The target is a HicB-like antitoxin of toxin-antitoxin system domain-containing protein from Achromobacter.

Target sequence, possibly a single domain of the protein: MQTAKWDFQIAQPERDGDEWRIGYTLISPIAGVPSESIAIDERFHSAHGAIAEATRLAQIHIADLNGEAPTFERPSDSEVPFDKDQRF

Starting nanobody, numbered sequentially along the chain: EVQLVESGGGLVQPGGSLRLSCAASDYSFSSYVHGWYRQAPGKGREFVAAILSNGRTIYADSVKGRFTISRDNSKNTVYLQMNSLRAEDTAVYYCAATNFSRGAKRYWGQGTQVTVSS

All structures and binding effects described here are inferred by computation, and none has been measured.

What happens when the nanobody takes T57N in CDR2 and F100L in CDR3? Its Thr57 has no lasting target contact, while its Phe100 rests against the target's helical Leu57, Ile60 and His61.

Result: The mutant is predicted to bind worse and has no reliable docked position. Leucine may cover the helix less fully than an aromatic ring, though either replacement could be responsible.

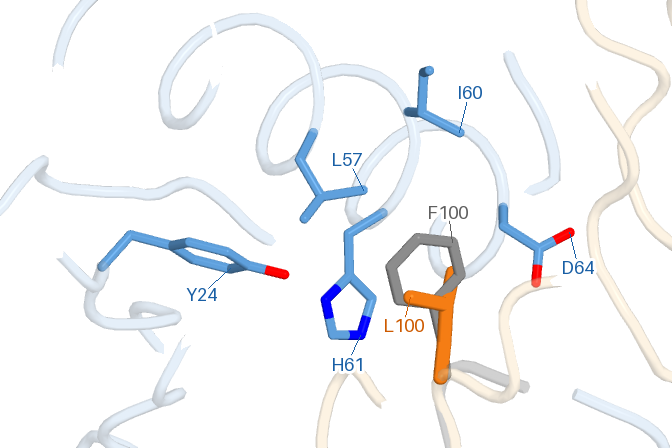
F100L, overlaid on the starting pose near target Tyr24, Leu57, Ile60, His61 and Asp64, with the old side chain gray, the new one orange and target residues blue. Throughout, dashed lines are the polar contacts of just the one model drawn; the text goes by what most predictions agree on, which may be fewer bonds.

How does S53T in CDR2 fare? The binder's Ser53 hydrogen-bonds to target Asp64 through both backbone and side chain.

Result: The modelled interaction gets stronger, and this mutant becomes the running best. Threonine keeps those bonds and also nestles against Asp64, probably thanks to its extra methyl group. The pose moves too, pressing binder Lys105 against target Asp41 and breaking the hydrogen bond from binder Tyr37 to target Glu53.

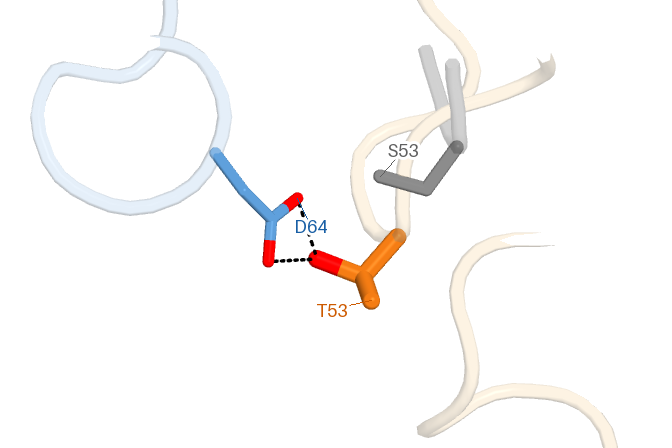
S53T beside target Asp64.

What about F100Y with R106F, both in CDR3? Phe100 covers target Leu57, Ile60 and His61, while Arg106 lies against target Leu57 and forms salt bridges with Glu42 and Glu53.

Result: The pair is strongly disfavored by the calculation, and its placement is uncertain. Phenylalanine cannot replace arginine's charge between acidic residues, which is a plausible cause, but tyrosine's added hydroxyl may also be unwelcome.

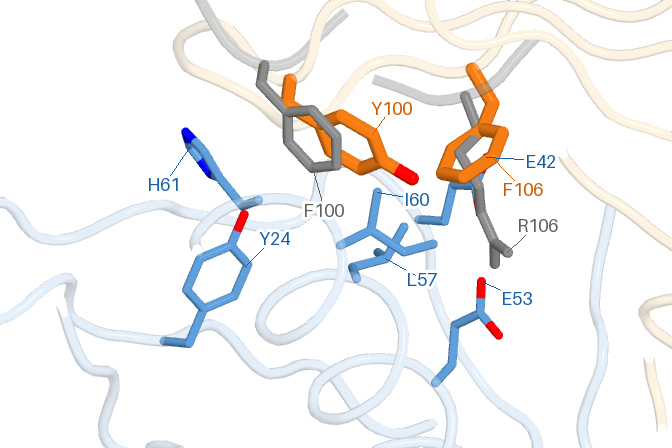
F100Y and R106F with target Tyr24, Glu42, Glu53, Leu57, Ile60 and His61.

What does I58H do in CDR2? The binder's Ile58 only grazes target Ile60 and Pro70.

Result: Binding is predicted to be worse, with no dependable pose to inspect. A polar ring may suit these nonpolar neighbors less well than an aliphatic side chain.

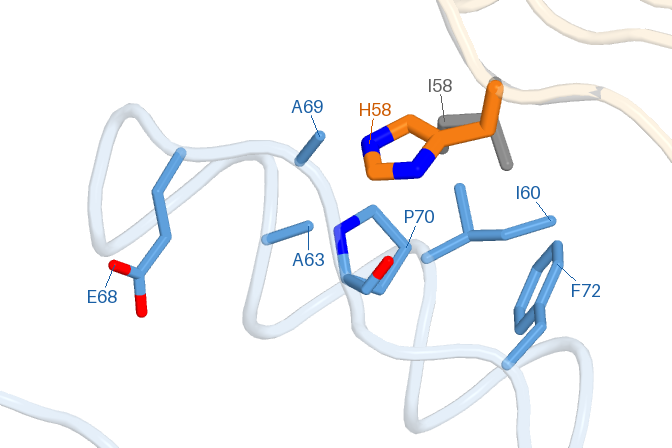
I58H, overlaid on the earlier pose near target Ile60, Ala63, Glu68, Ala69, Pro70 and Phe72.

And N54I, also in CDR2? Here the binder's Asn54 makes only faint contact with target Asp64, Gly67 and Glu68.

Result: The modelled interaction gets much weaker, and no convincing pose emerges. Such faint contacts do not explain the loss. Perhaps isoleucine, which branches right beside the backbone, disturbs the shape of the loop.

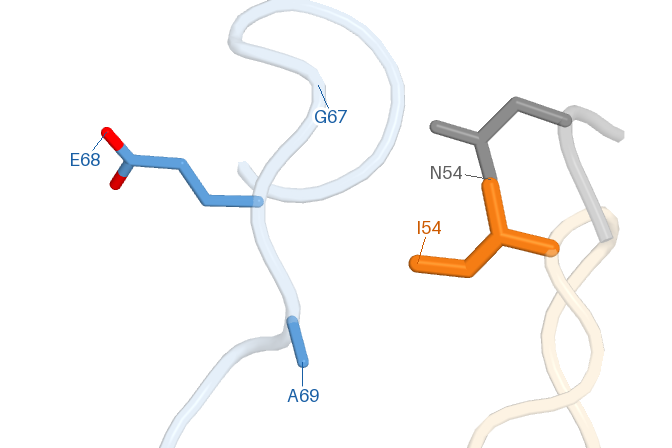
N54I near target Gly67, Glu68 and Ala69.

What comes of A104V in CDR3? Ala104 touches target Ile40, and its backbone hydrogen-bonds with the backbone of target Ala39 and Asp41, along the edge of a strand.

Result: This mutant is predicted to bind better and becomes the running best. Valine preserves the backbone pairing and reaches target Tyr24 and Leu57 as well as Ile40, apparently filling a hydrophobic space between strand and helix. As the pose adjusts, binder Tyr37 regains its bond to target Glu53, and binder Val33 moves from target Asp64 to Ile60.

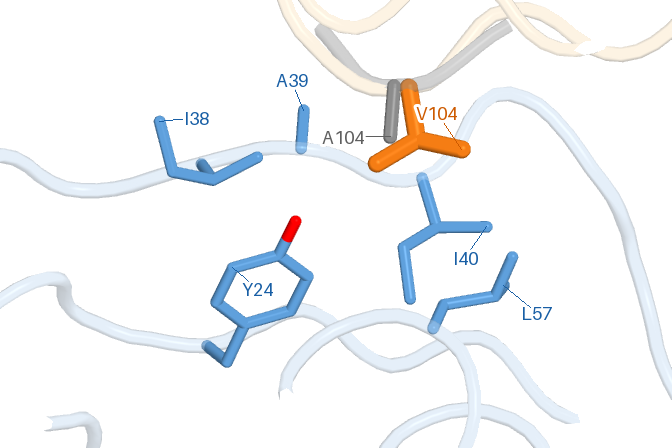
A104V among target Tyr24, Ile38, Ala39, Ile40 and Leu57.

How do N54R and V104S fare together? Asn54 skims target Asp64, Gly67 and Glu68, while Val104 pairs with the target strand and contacts Tyr24, Ile40 and Leu57.

Result: The calculation disfavors the mutant. Arg54 leans on target Gly67, and Ser104 hydrogen-bonds to the backbone of target Ala39 but lacks valine's hydrophobic contacts. The pose shifts, parting binder Val33 from target Ile60 and binder Arg45 from target Phe88. Lost packing at position 104 is a likely cause, although arginine's share is unknown.

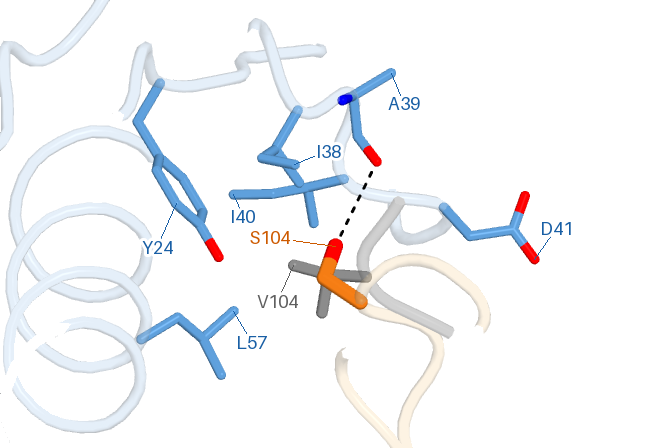
V104S with target Tyr24, Ile38, Ala39, Ile40, Asp41 and Leu57.

What if the binder takes I58Y and V104Y? In the running best, Ile58 rests on target Ile60 and Pro70, and Val104 sits among target Tyr24, Ile40 and Leu57.

Result: The mutant is predicted to bind far worse and cannot be placed reliably. Either site, or both, may lack room for a large ring.

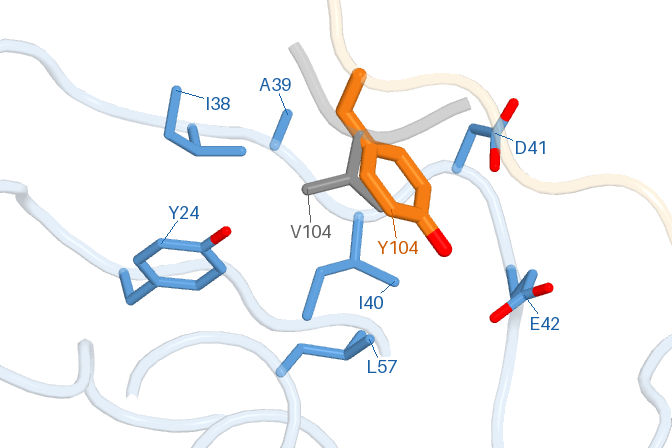
V104Y near target Tyr24, Ile38, Ala39, Ile40, Asp41, Glu42 and Leu57.

What is the effect of I58V with K105S? Ile58 contacts target Ile60 and Pro70, while Lys105 in CDR3 lies against target Asp41 and forms a salt bridge with it.

Result: The modelled interaction strengthens, and both replacements enter the running best. Val58 meets target Pro70 and Phe72, whereas Ser105 merely brushes Asp41, so the salt bridge appears dispensable. Elsewhere, binder Leu52 reaches target Ile60, the backbone of binder Asn54 bonds to target Asp64, and binder Trp108 bonds to target Glu42. A smaller residue at 58 may let CDR2 settle closer, but the two effects cannot be separated.

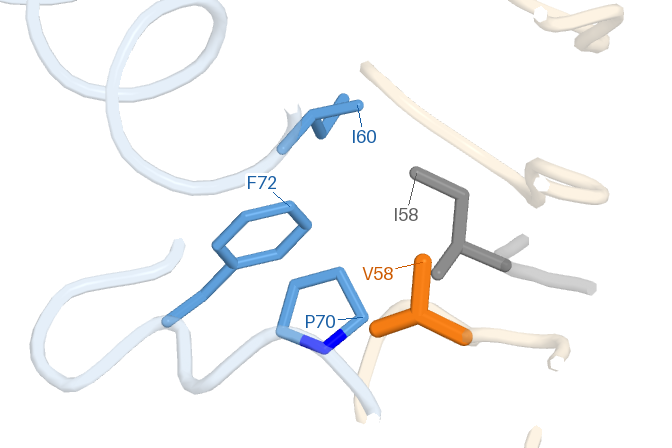
I58V beside target Ile60, Pro70 and Phe72.

How about R56H in CDR2 with G103T in CDR3? The binder's Arg56 hydrogen-bonds to the backbone of target Gly67 and lies along Glu68 and Ala69. Its Gly103 hardly reaches target Ile38 and Ala39.

Result: The pair is favored by the calculation and carried forward. His56 keeps the contacts with Glu68 and Ala69 but not the hydrogen bond, and Thr103 rests against target Asp41. Binder Arg102 gains backbone pairing with target Ala39, while Val104 loses touch with target Leu57. Threonine favors extended backbones and may steady the strand pairing, though its contribution is not isolated.

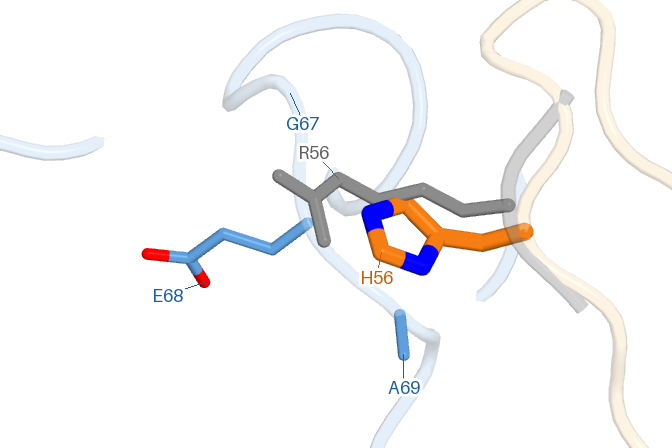
R56H next to target Gly67, Glu68 and Ala69.

What does N99S do in CDR3? The binder's Asn99 has no persistent contact with the target.

Result: Predicted binding is essentially unchanged, and the running best keeps asparagine. Serine makes no lasting contact either, which probably explains the indifference.

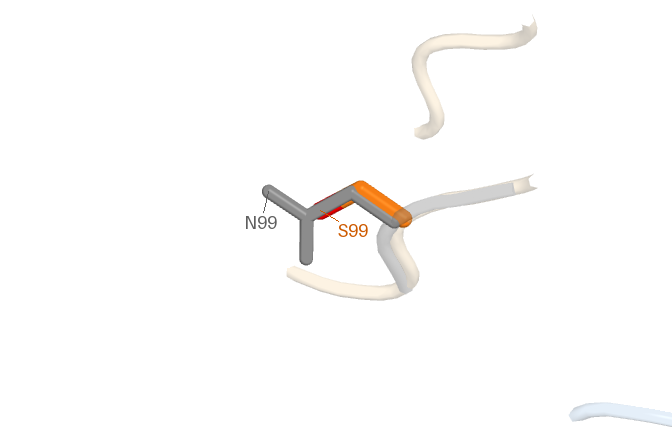
N99S, with no target residue close enough to be drawn.

What follows from L52F in CDR2 with T98V in CDR3? Leu52 sits among target Ile60, Ala63, Asp64 and Pro70, while Thr98 just grazes target Leu57.

Result: The modelled interaction becomes far weaker. Phe52 retains Ile60, Ala63 and Pro70 but loses Asp64, and Val98 stays marginal. Binder Thr53 loses its backbone bond to target Asp64, binder Tyr37 its bond to target Glu53, and binder Val33 its contact with target Ile60. The larger ring may wedge the surfaces apart, though T98V could contribute.

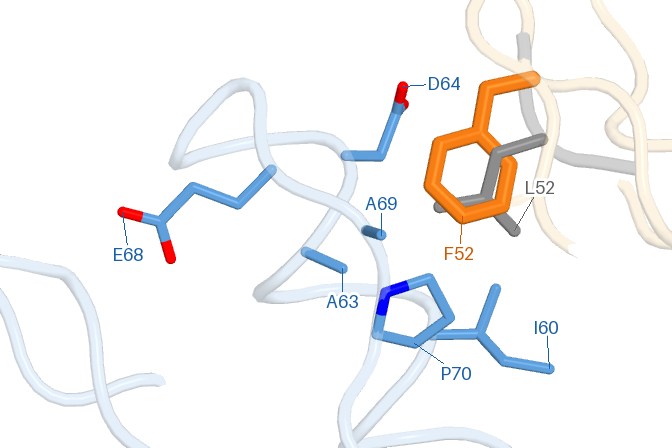
L52F among target Ile60, Ala63, Asp64, Glu68, Ala69 and Pro70.

What if T98V is paired with V33G in CDR1? Val33 rests on target Ile60, and Thr98 is only just within reach of target Leu57.

Result: This mutant is predicted to bind worse. Gly33 makes no steady contact, and Val98 adds little. Binder Val104 trades target Tyr24 for Ile38 and Leu57, while CDR2 loses some of its hold on target Asp64 and Glu68. Uncovering Ile60 plausibly costs something, but T98V is never tested alone and may share the blame.

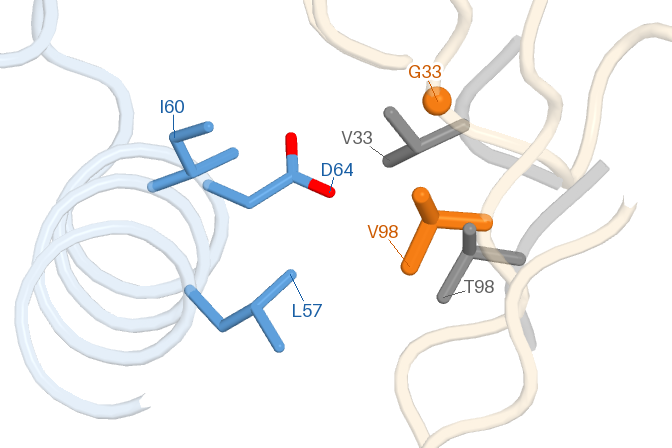
V33G and T98V near target Leu57, Ile60 and Asp64.

What happens when T53S and H56R restore the starting residues at these CDR2 positions? Thr53 hydrogen-bonds to target Asp64 and sits snugly against it, while His56 touches target Glu68 and Ala69.

Result: The modelled interaction stays about the same, so the running best stands. Ser53 keeps the hydrogen bonds without the packing, and Arg56 contacts only Glu68. Unless the two effects cancel, threonine's methyl matters less in this background, and the earlier gain from R56H with G103T may owe more to Thr103.

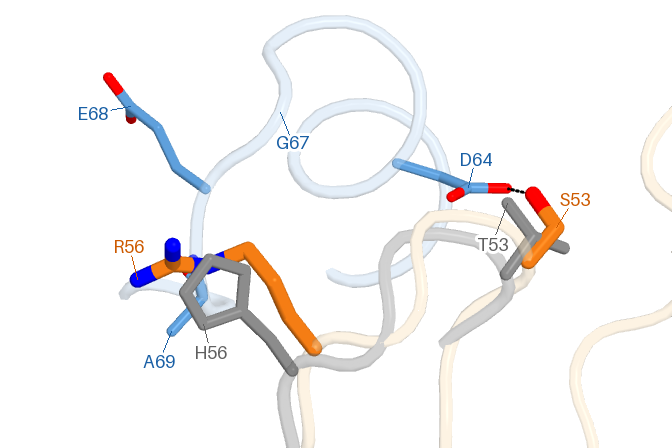
H56R and T53S with target Asp64, Gly67, Glu68 and Ala69.

How does the binder respond to L52E with T103A? Leu52 contacts target Ile60, Ala63, Asp64 and Pro70, and Thr103 leans on target Asp41.

Result: The calculation strongly disfavors this mutant. Glu52 still touches Pro70 and bonds to the backbone of Asp64, but it brings a negative charge close to that acidic side chain. Ala103 scarcely reaches target Ala39. Binder Asn54 loses bonds to target Ala63, Asp64 and Glu68, although binder His56 gains bonds to the target loop's backbone. Repulsion and lost hydrophobic contact are likely causes, possibly compounded by removing Thr103.

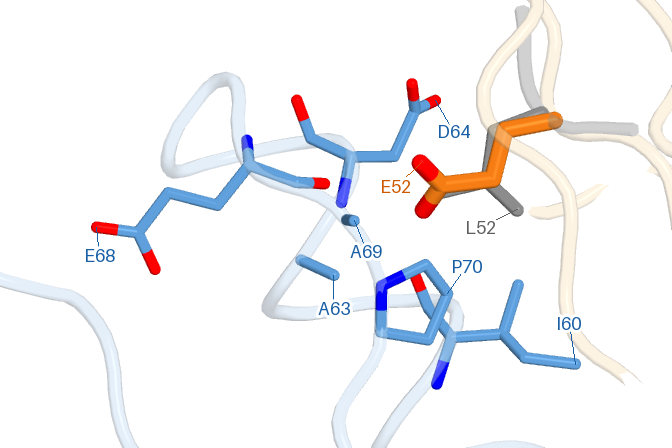
L52E among target Ile60, Ala63, Asp64, Glu68, Ala69 and Pro70.

What does N54Y do in CDR2? In the running best, Asn54 hydrogen-bonds to target Asp64 and to the backbone of target Ala63 and Glu68.

Result: The mutant is predicted to bind about as well and is not carried forward. Tyrosine gives up those bonds and lies against target Asp64 and Gly67, so packing seems to compensate. Bulk alone is therefore unlikely to explain the N54I outcome, although that mutant had a different background.

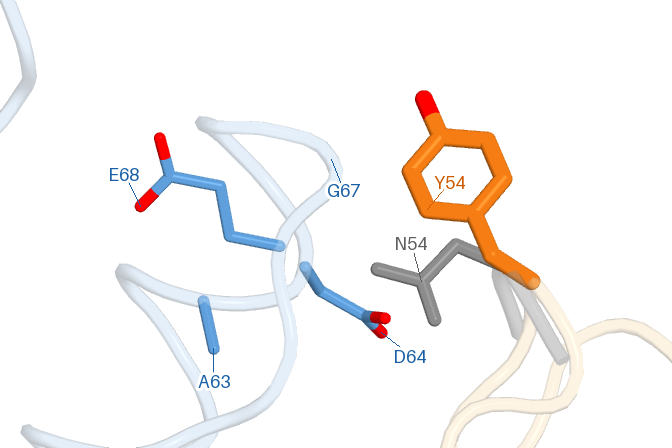
N54Y beside target Ala63, Asp64, Gly67 and Glu68.

The best design overall carries S53T, R56H, I58V, G103T, A104V and K105S. It is predicted to bind far better than the starting nanobody, with moderate confidence in the modelled interface.

Final sequence: EVQLVESGGGLVQPGGSLRLSCAASDYSFSSYVHGWYRQAPGKGREFVAAILTNGHTVYADSVKGRFTISRDNSKNTVYLQMNSLRAEDTAVYYCAATNFSRTVSRYWGQGTQVTVSS

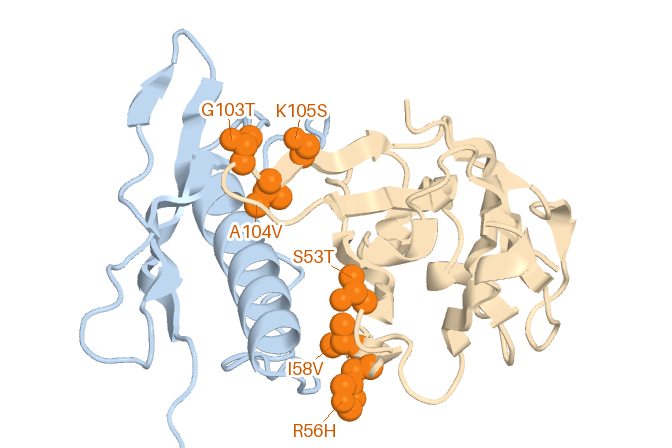
The whole final complex, with the target pale blue, the binder pale orange and side chains that differ from the start shown as orange spheres.

For this target, the predictions favor hydrophobic cover of the helix around Leu57 and Ile60, supplied by binder Val33, Leu52 and Phe100, and a compact aliphatic residue at binder position 58 facing target Pro70 and Phe72. Target Asp64 is well served by a small hydroxyl-bearing residue at binder position 53, with asparagine or tyrosine at 54. Along the target strand, the calculations favor CDR3 backbone pairing with Ala39 and Asp41, with valine at binder position 104 reaching target Tyr24 and Ile40, and probably threonine at 103. Binder Arg106 offers a positive charge to target Glu42 and Glu53, supported by hydrogen bonds from framework Trp108 and Tyr37, while the salt bridge from binder position 105 appears optional.

The predictions argue against isoleucine at binder position 54 and histidine at 58. With less certainty, because the replacements came in pairs, they also discourage large rings at 52, 58 or 104, serine at 104, glycine at 33, an acidic residue at 52 beside target Asp64, and giving up Phe100 or Arg106.